# Side-chain swaps in an antibody Fv against a molybdopterin synthase sulfur carrier

The site considered here, on the molybdopterin synthase sulfur carrier subunit from Planctomycetia, sets aliphatic and aromatic side chains beside charged and polar ones. A binder must cover the nonpolar surface while compensating the polar groups for the water they lose. All structures and binding effects described here are computed, and none is measured.

Target: MTLTVLLFARAKELVQRDAVSVILPPSATVGDLRSRLAAEFPQLSSLLGVCVIAVNHDFADDSRGLLPSDEIAVIPPVSGG

Starting Fv: VH: QVQLQESGPGLVKPSETLSLTCTVSGFSVTDYHLHWVRQAPGKGLEWLGVIEGGESTDYNTPFTSRLTISVDTSKNQFSLKLSSVTAADTAVYYCARTNSFAFDHWGQGTLVTVSS VL: EIVLTQSPDFQSVTPKEKVTITCRASQSVYSILHWYQQKPDQSPKLLIKHASTLVSGIPSRFSGSGSGTDFTLTINSLEAEDAATYYCQQSLSKPLTFGQGTKLEIK

Here is the predicted structure of the unmutated complex.
């Protein structure tokens, strides 16, 4: 399945795009997406470990299963200062 | 040629159930998240709820006890039922689709008046 | 629930002037904020998505800016056809919420 993933803040800066497309197996989870993004965009790998991933207007844990229709955003943490 | 079109009765009596159907073309109802949004006359827009991928539903808090959103994949339609209506439910009702978090297509809207 | 507050509620403007409409969120929505135009008796029309991305087919006189809690819709050189009500809307979290609207009229 092909997923469109929105990138914000530092993630957007590191990739130089506001969205990316990734291909995952039909039963993939948010954890699989996180791993795929880190592999495909190595510049994101350390940041992805601290990002929250929003799926369908909710923050999702890594065990959450993904569907082709899902709306997905990678949200880096807000800096403490 | 993505299109959404609302249909249903324009007049509903108090305490009865408001029932609307949105007919969708140019995409499958299971491929996107589909929402109902309403607008009371002269007022702003109010999100009612969503059906996601034709299966999962979520409703705005005031409507959780009265609202049902469902899909008929064979007709490529999704529907709204709002029970126990009052005059406060008089509004233009829109069906709309989100794509990448934004409402990119809307139906034309249908006015539903709740009156005795 | 994330409340969006627009300013002003109403503005009467002269053609060719620059118009600025603001939207403030009660908590950060990052850039997951969108702007819609609604003309009388019509459905809303998406103008700007993700705070600043102009939708294909929308005139370039429209632009959006901001992130976090403070957002702005700008119309550079207003045209008569821009008389409408404008709404901001966040879709970071459910319930999805709209600003109360800003009505623009032509003098």
């Amino acid at each position: 399945m092909t997923l469109t993933v929105l990138l914000f803040a530092r993630a957007k800066e590191l990739v130089q795009r506001d969205a990316v497309s990734v291909i995952l197996p039909p039963s993939a989870t948010v954890g699989d997406l996180r791993s795929r993004l880190a592999a495909e965009f190595p510049q994101l790998s350390s940041l992805l470990g601290v990002c929250v991933i929003a799926v369908n207007h909710d923050f999702a844990d890594d065990s959450r299963g993904l569907l082709p229709s899902d709306e997905i955003a990678v949200i880096p943490p807000v800096s403490g200062g | 040629q993505v299109q959404l079109q609302e249909s249903g009765p324009g007049l509903v009596k108090p305490s009865e159930t408001l029932s609307l159907t949105c007919t969708v073309s140019g995409f499958s109802v299971t491929d996107y998240h589909l929402h109902w949004v309403r607008q009371a006359p002269g007022k702003g827009l109010e999100w009612l709820g969503v059906i996601e991928g034709g299966e999962s539903t979520d409703y705005n808090t005031p409507f959780t006890s009265r609202l049902t959103i469902s899909v008929d994949t064979s007709k490529n339609q999704f529907s709204l039922k709002l029970s126990s209506v009052t005059a406060a439910d008089t509004a233009v009702y829109y069906c709309a689709r989100t794509n990448s978090f934004a409402f990119d297509h809307w139906g034309q809207g249908t006015l539903v008046t709740v009156s005795s | 629930e994330i409340v969006l507050t627009q300013s002003p509620d109403f503005q009467s403007v002269t053609p060719k002037e620059k118009v600025t409409i603001t939207c403030r969120a009660s908590q950060s929505v990052y850039s997951i904020l969108h702007w819609y135009q609604q003309k009388p008796d019509q459905s809303p029309k998406l103008l700007i998505k993700h705070a600043s991305t102009l939708v294909s087919g929308i005139p370039s006189r429209f632009s959006g800016s901001g992130s976090g809690t403070d957002f702005t819709l700008t119309i550079n050189s207003l045209e008569a056809e821009d008389a409408a009500t404008y709404y901001c809307q966040q879709s970071l979290s459910k319930p999805l919420t709209f600003g109360q609207g800003t009505k623009l009229e032509i003098k």

Numbering runs sequentially along each chain. Binder residues carry the prefix VH or VL, and unprefixed residues belong to the target. Each mutant is built on, and compared with, the incumbent, the best design so far.

## 1. VL S31→E

The VL S31→E mutant is predicted to bind more strongly and becomes the incumbent. Serine and glutamate both rest against F8 from this CDR-L1 position, so the contacts do not explain the gain. Attraction between the new carboxylate and nearby K12 is one possibility.

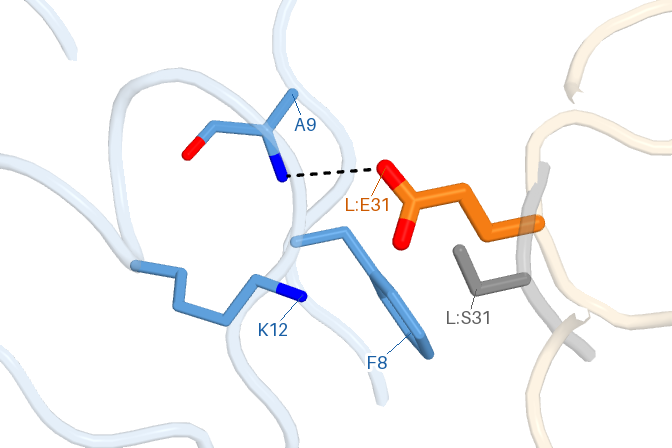
VL S31→E, with the old side chain in gray, the new one in orange and target residues F8, A9 and K12 in blue. Each close-up shows one of several predicted models, with close polar atoms joined by dashes; only those that persist from model to model count as bonds in the text.

## 2. VL K94→Y

When VL K94→Y is introduced, modelled binding weakens, and the incumbent stays. The CDR-L3 lysine lies against H57 and hydrogen-bonds to the backbones of N56 and H57. Tyrosine still touches and bonds to H57 but loses N56. Elsewhere, VL T53 gains a bond to D18, while VH F101 loses its backbone bond to E71, VL H50 leaves F8 and VL L96 leaves H57. The bulky ring may shift the whole interface.

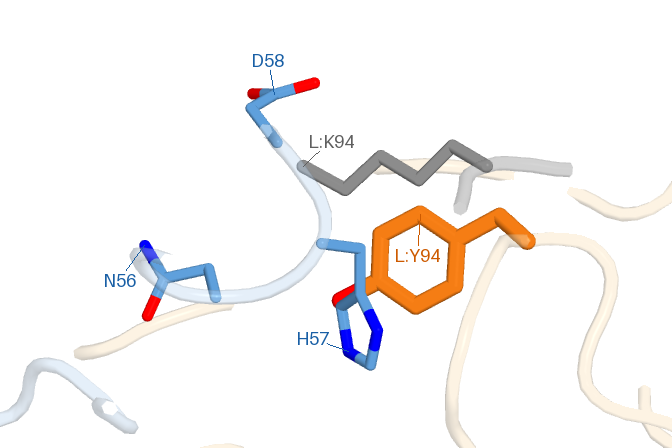
VL K94→Y beside N56, H57 and D58.

## 3. VL E31→F/VL L92→F

VL E31→F/VL L92→F is evaluated, and the prediction is strongly unfavorable. In the incumbent, these positions contact F8 and F59, respectively. Pairing aromatic rings is chemically plausible, but the mutant cannot be placed reliably on the target, and neither swap can be singled out. Both are dropped.

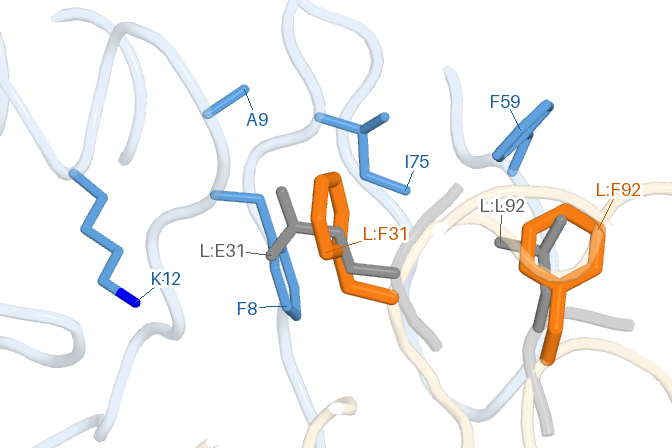
VL E31→F/VL L92→F with F8, A9, K12, F59 and I75.

## 4. VH F101→N/VL L92→W

The VH F101→N/VL L92→W mutant is expected to bind far less strongly and is set aside. VH F101, in CDR-H3, nestles among L6, H57, E71, I72 and A73, while VL L92 meets F59. No dependable complex emerges for the mutant. A small amide probably cannot replace the phenyl ring's packing, although crowding by tryptophan could also contribute.

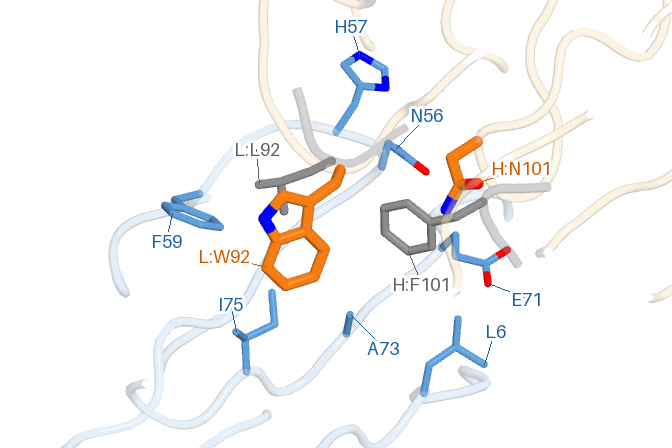
VH F101→N/VL L92→W among L6, H57, F59, E71 and A73.

## 5. VL I32→L

With VL I32→L, predicted binding improves, and the swap is carried forward. Both isomers contact F8 from CDR-L1. Moving the branch point away from the backbone may fit the ring better, though the unchanged contact leaves this uncertain.

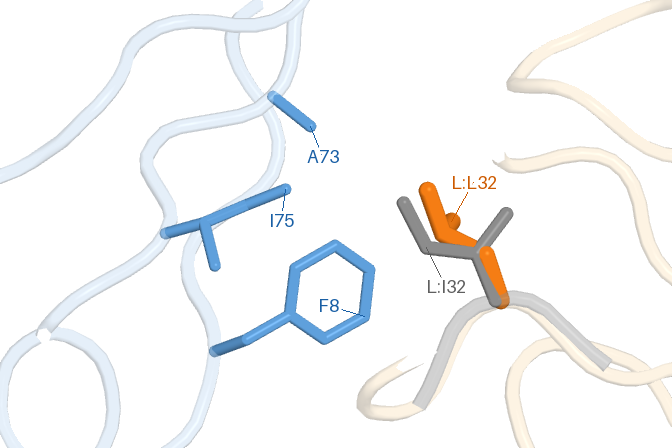
VL I32→L near F8, A73 and I75.

## 6. VH G53→Y/VL Y30→F/VL E31→V

For VH G53→Y/VL Y30→F/VL E31→V, the computed verdict is strongly unfavorable, and the incumbent stands. There, VH G53 only grazes S69, VL Y30 covers I75 and V78, and VL E31 now supplements its F8 contact with a bond to the A9 backbone and a salt bridge to K12. Valine can supply neither polar interaction. However, the mutant's binding geometry is unresolved, so the added VH bulk or the lost tyrosine hydroxyl may matter too.

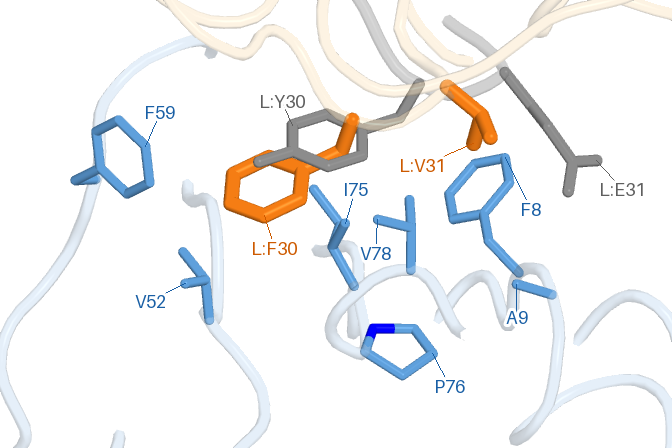
VL Y30→F/VL E31→V with target residues including F8, A9, I75 and V78.

## 7. VL Y30→W/VL K94→H

The VL Y30→W/VL K94→H mutant is predicted to bind much less strongly and is not kept. It adopts no trustworthy position on the target. Tryptophan may be too large for the tyrosine's place on I75 and V78, or histidine too short to reproduce the lysine's bond to the N56 backbone.

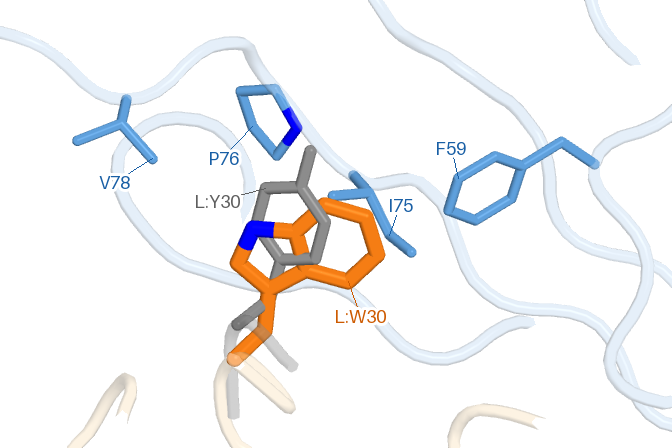
VL Y30→W beside F59, I75, P76 and V78.

## 8. VL K94→N

When VL K94→N is introduced, computed binding weakens sharply, and lysine is retained. The bond to the N56 backbone and the packing against H57 give way to glancing contact. Asparagine can donate hydrogen bonds but apparently lacks the reach to do so here.

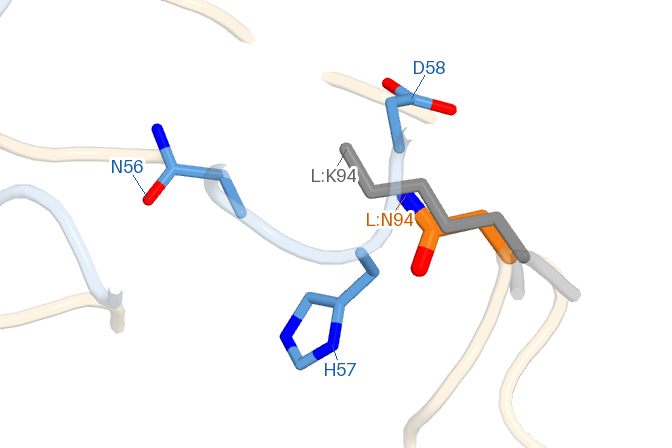
VL K94→N near N56, H57 and D58.

## 9. VH S100→K/VL L92→I

VH S100→K/VL L92→I is assessed, and the prediction is favorable, giving a new incumbent. VH K100 keeps the serine's contact with L6 and adds a backbone bond to E71. VL I92 meets F59 as leucine does, while VL H50 loses contact with L6. Either the added bond or a better fit against F59 could account for the gain.

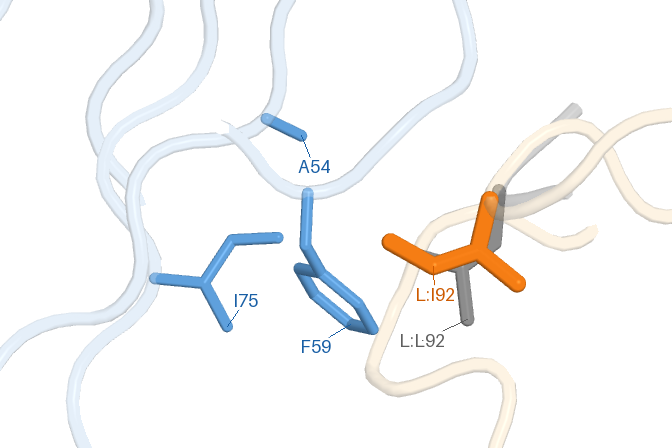
VL L92→I with A54, F59 and I75.

## 10. VH H33→E

The VH H33→E mutant is expected to bind far less strongly and is discarded. The CDR-H1 histidine touches N56, D70 and E71, and hydrogen-bonds to E71 and the S69 backbone. Glutamate still touches N56 and E71 but forfeits those bonds and brings negative charge close to D70 and E71, where repulsion is likely.

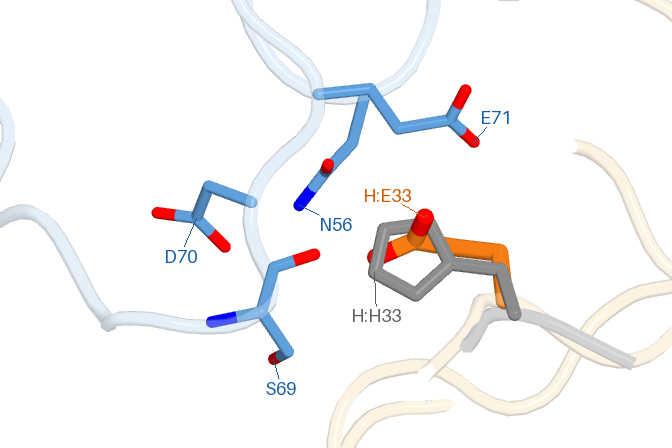
VH H33→E facing N56, S69, D70 and E71.

## 11. VH H33→N/VH K100→S/VL S91→G

When VH H33→N/VH K100→S/VL S91→G is introduced, modelled binding improves, and this mutant becomes the incumbent. VH N33 gives up the histidine's packing and S69 bond but hydrogen-bonds to both N56 and E71, suggesting that a neutral amide suits this acidic patch. The restored VH S100 keeps the L6 contact and the backbone bond to E71, which therefore does not require lysine. VL G91 preserves the backbone bond to H57. In addition, the VH N99 backbone engages E71 and VL H50 regains L6. Credit cannot be assigned to any single swap.

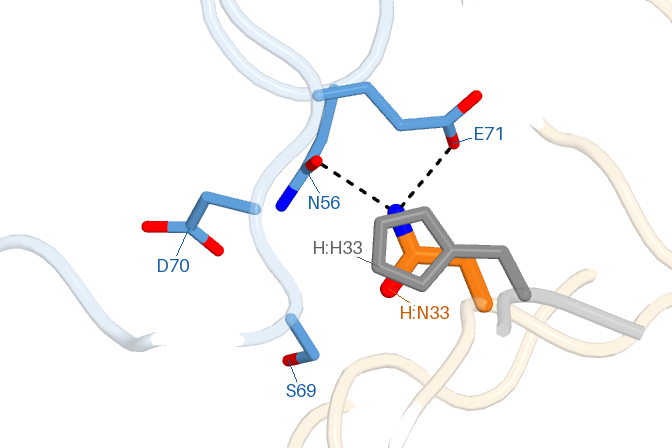
VH H33→N facing N56, S69, D70 and E71.

## 12. VH T98→S/VL L96→R

For VH T98→S/VL L96→R, the predicted effect is unfavorable, and neither swap is kept. Serine preserves the threonine's bond to E71, while arginine trades the leucine's H57 packing for a salt bridge to E71. New bonds join VH E52 to N56, VH G53 to S69 and VH D58 to H57. However, the VH N99 and VH S100 backbones release E71, and VH F101 loses A54. The disturbance to CDR-H3 may outweigh the added polar contacts.

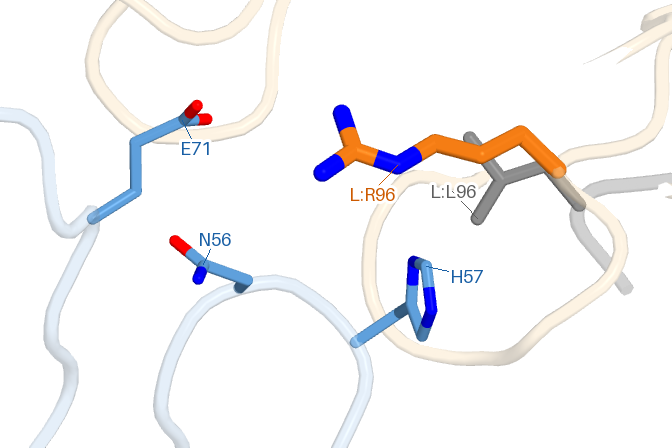
VL L96→R beside N56, H57 and E71.

## 13. VL E31→N

The VL E31→N mutant is predicted to bind less strongly, so glutamate stays. Asparagine keeps the F8 contact but loses the A9 backbone bond and the K12 salt bridge. As serine also falls short of glutamate, length and negative charge both appear useful here.

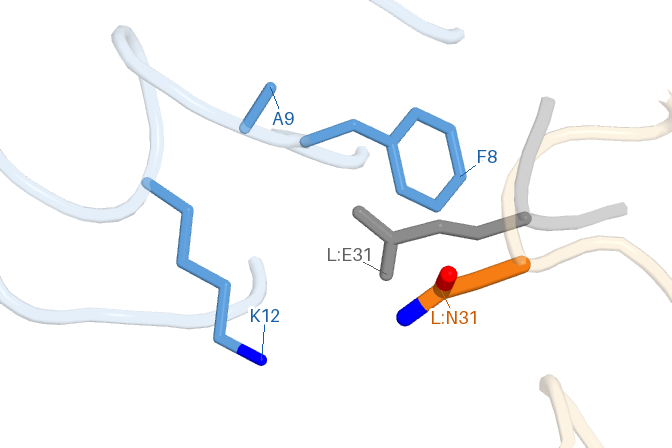
VL E31→N with F8, A9 and K12.

## 14. VH N99→Y

Introducing VH N99→Y leaves computed binding essentially unchanged, and the incumbent remains. Either residue bonds to E71 through its backbone, and the ring adds no contact with the target.

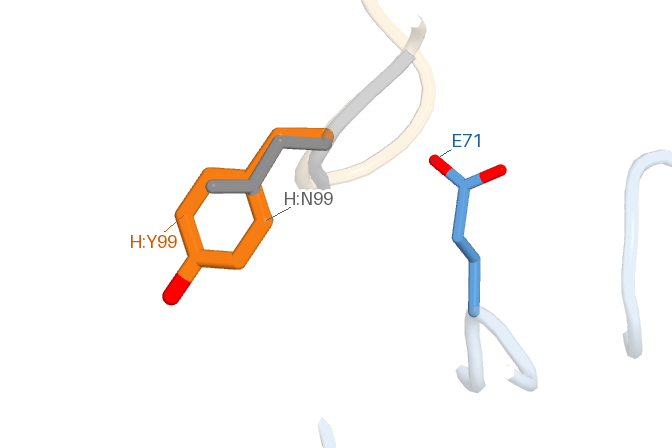
VH N99→Y near E71.

## 15. VH N99→G

VH N99→G is evaluated, and the prediction is neutral, so asparagine is kept. The backbone bond to E71 survives removal of the side chain. With glycine, asparagine and tyrosine performing alike, this position seems to contribute through its main chain.

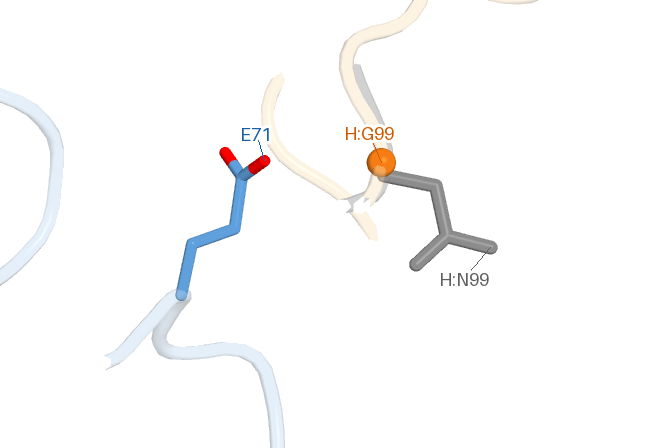
VH N99→G near E71.

## 16. VL K94→T

The VL K94→T mutant is expected to bind far less strongly and is rejected. In this incumbent, lysine bonds to the N56 and H57 backbones, lies along H57 and forms a salt bridge with D58. Threonine retains only the H57 packing. The bonds from VH N99 to E71 and from VL E31 to A9 also disappear, and easing the like-charge approach of VH D58 to target D58 evidently does not compensate.

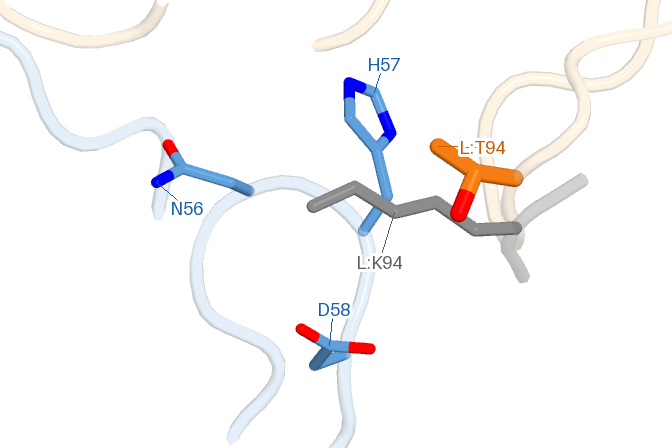
VL K94→T beside N56, H57 and D58.

## The best design and what the target favors

Mutant 11 ranks highest and is predicted to bind far better than the starting Fv, with a confidently modelled interface. Its net changes are VH H33→N/VL S31→E/VL I32→L/VL S91→G/VL L92→I.

Final Fv: VH: QVQLQESGPGLVKPSETLSLTCTVSGFSVTDYNLHWVRQAPGKGLEWLGVIEGGESTDYNTPFTSRLTISVDTSKNQFSLKLSSVTAADTAVYYCARTNSFAFDHWGQGTLVTVSS VL: EIVLTQSPDFQSVTPKEKVTITCRASQSVYELLHWYQQKPDQSPKLLIKHASTLVSGIPSRFSGSGSGTDFTLTINSLEAEDAATYYCQQGISKPLTFGQGTKLEIK

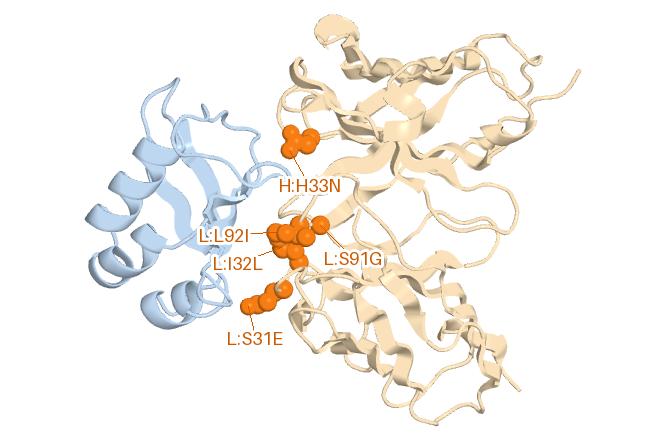
The final complex, with the target in pale blue, the binder in pale orange and side chains that differ from the start as orange spheres.

The predictions favor a nonpolar core in which VH F101 sits among L6, A54, H57, I72 and A73. Around it, VL L32 covers F8, VL H50 spans L6 and F8, VL I92 meets F59, VL L96 meets H57, and VL Y30 lies across F59, I75 and V78.

Among polar groups, they favor a long cation at VL K94 for N56, H57 and D58, and a long anion at VL E31 for A9 and K12. E71 appears best served by neutral donors: the VH N33 and VH T98 side chains and the CDR-H3 backbone. The side chain at VH N99 tolerates wide variation.

The predictions argue against an acid at VH position 33 and against every tested replacement of VL K94. Aromatics at VL position 92, changes to VL Y30, loss of VH F101 and arginine at VL position 96 also fare poorly, although each is tested only alongside other swaps.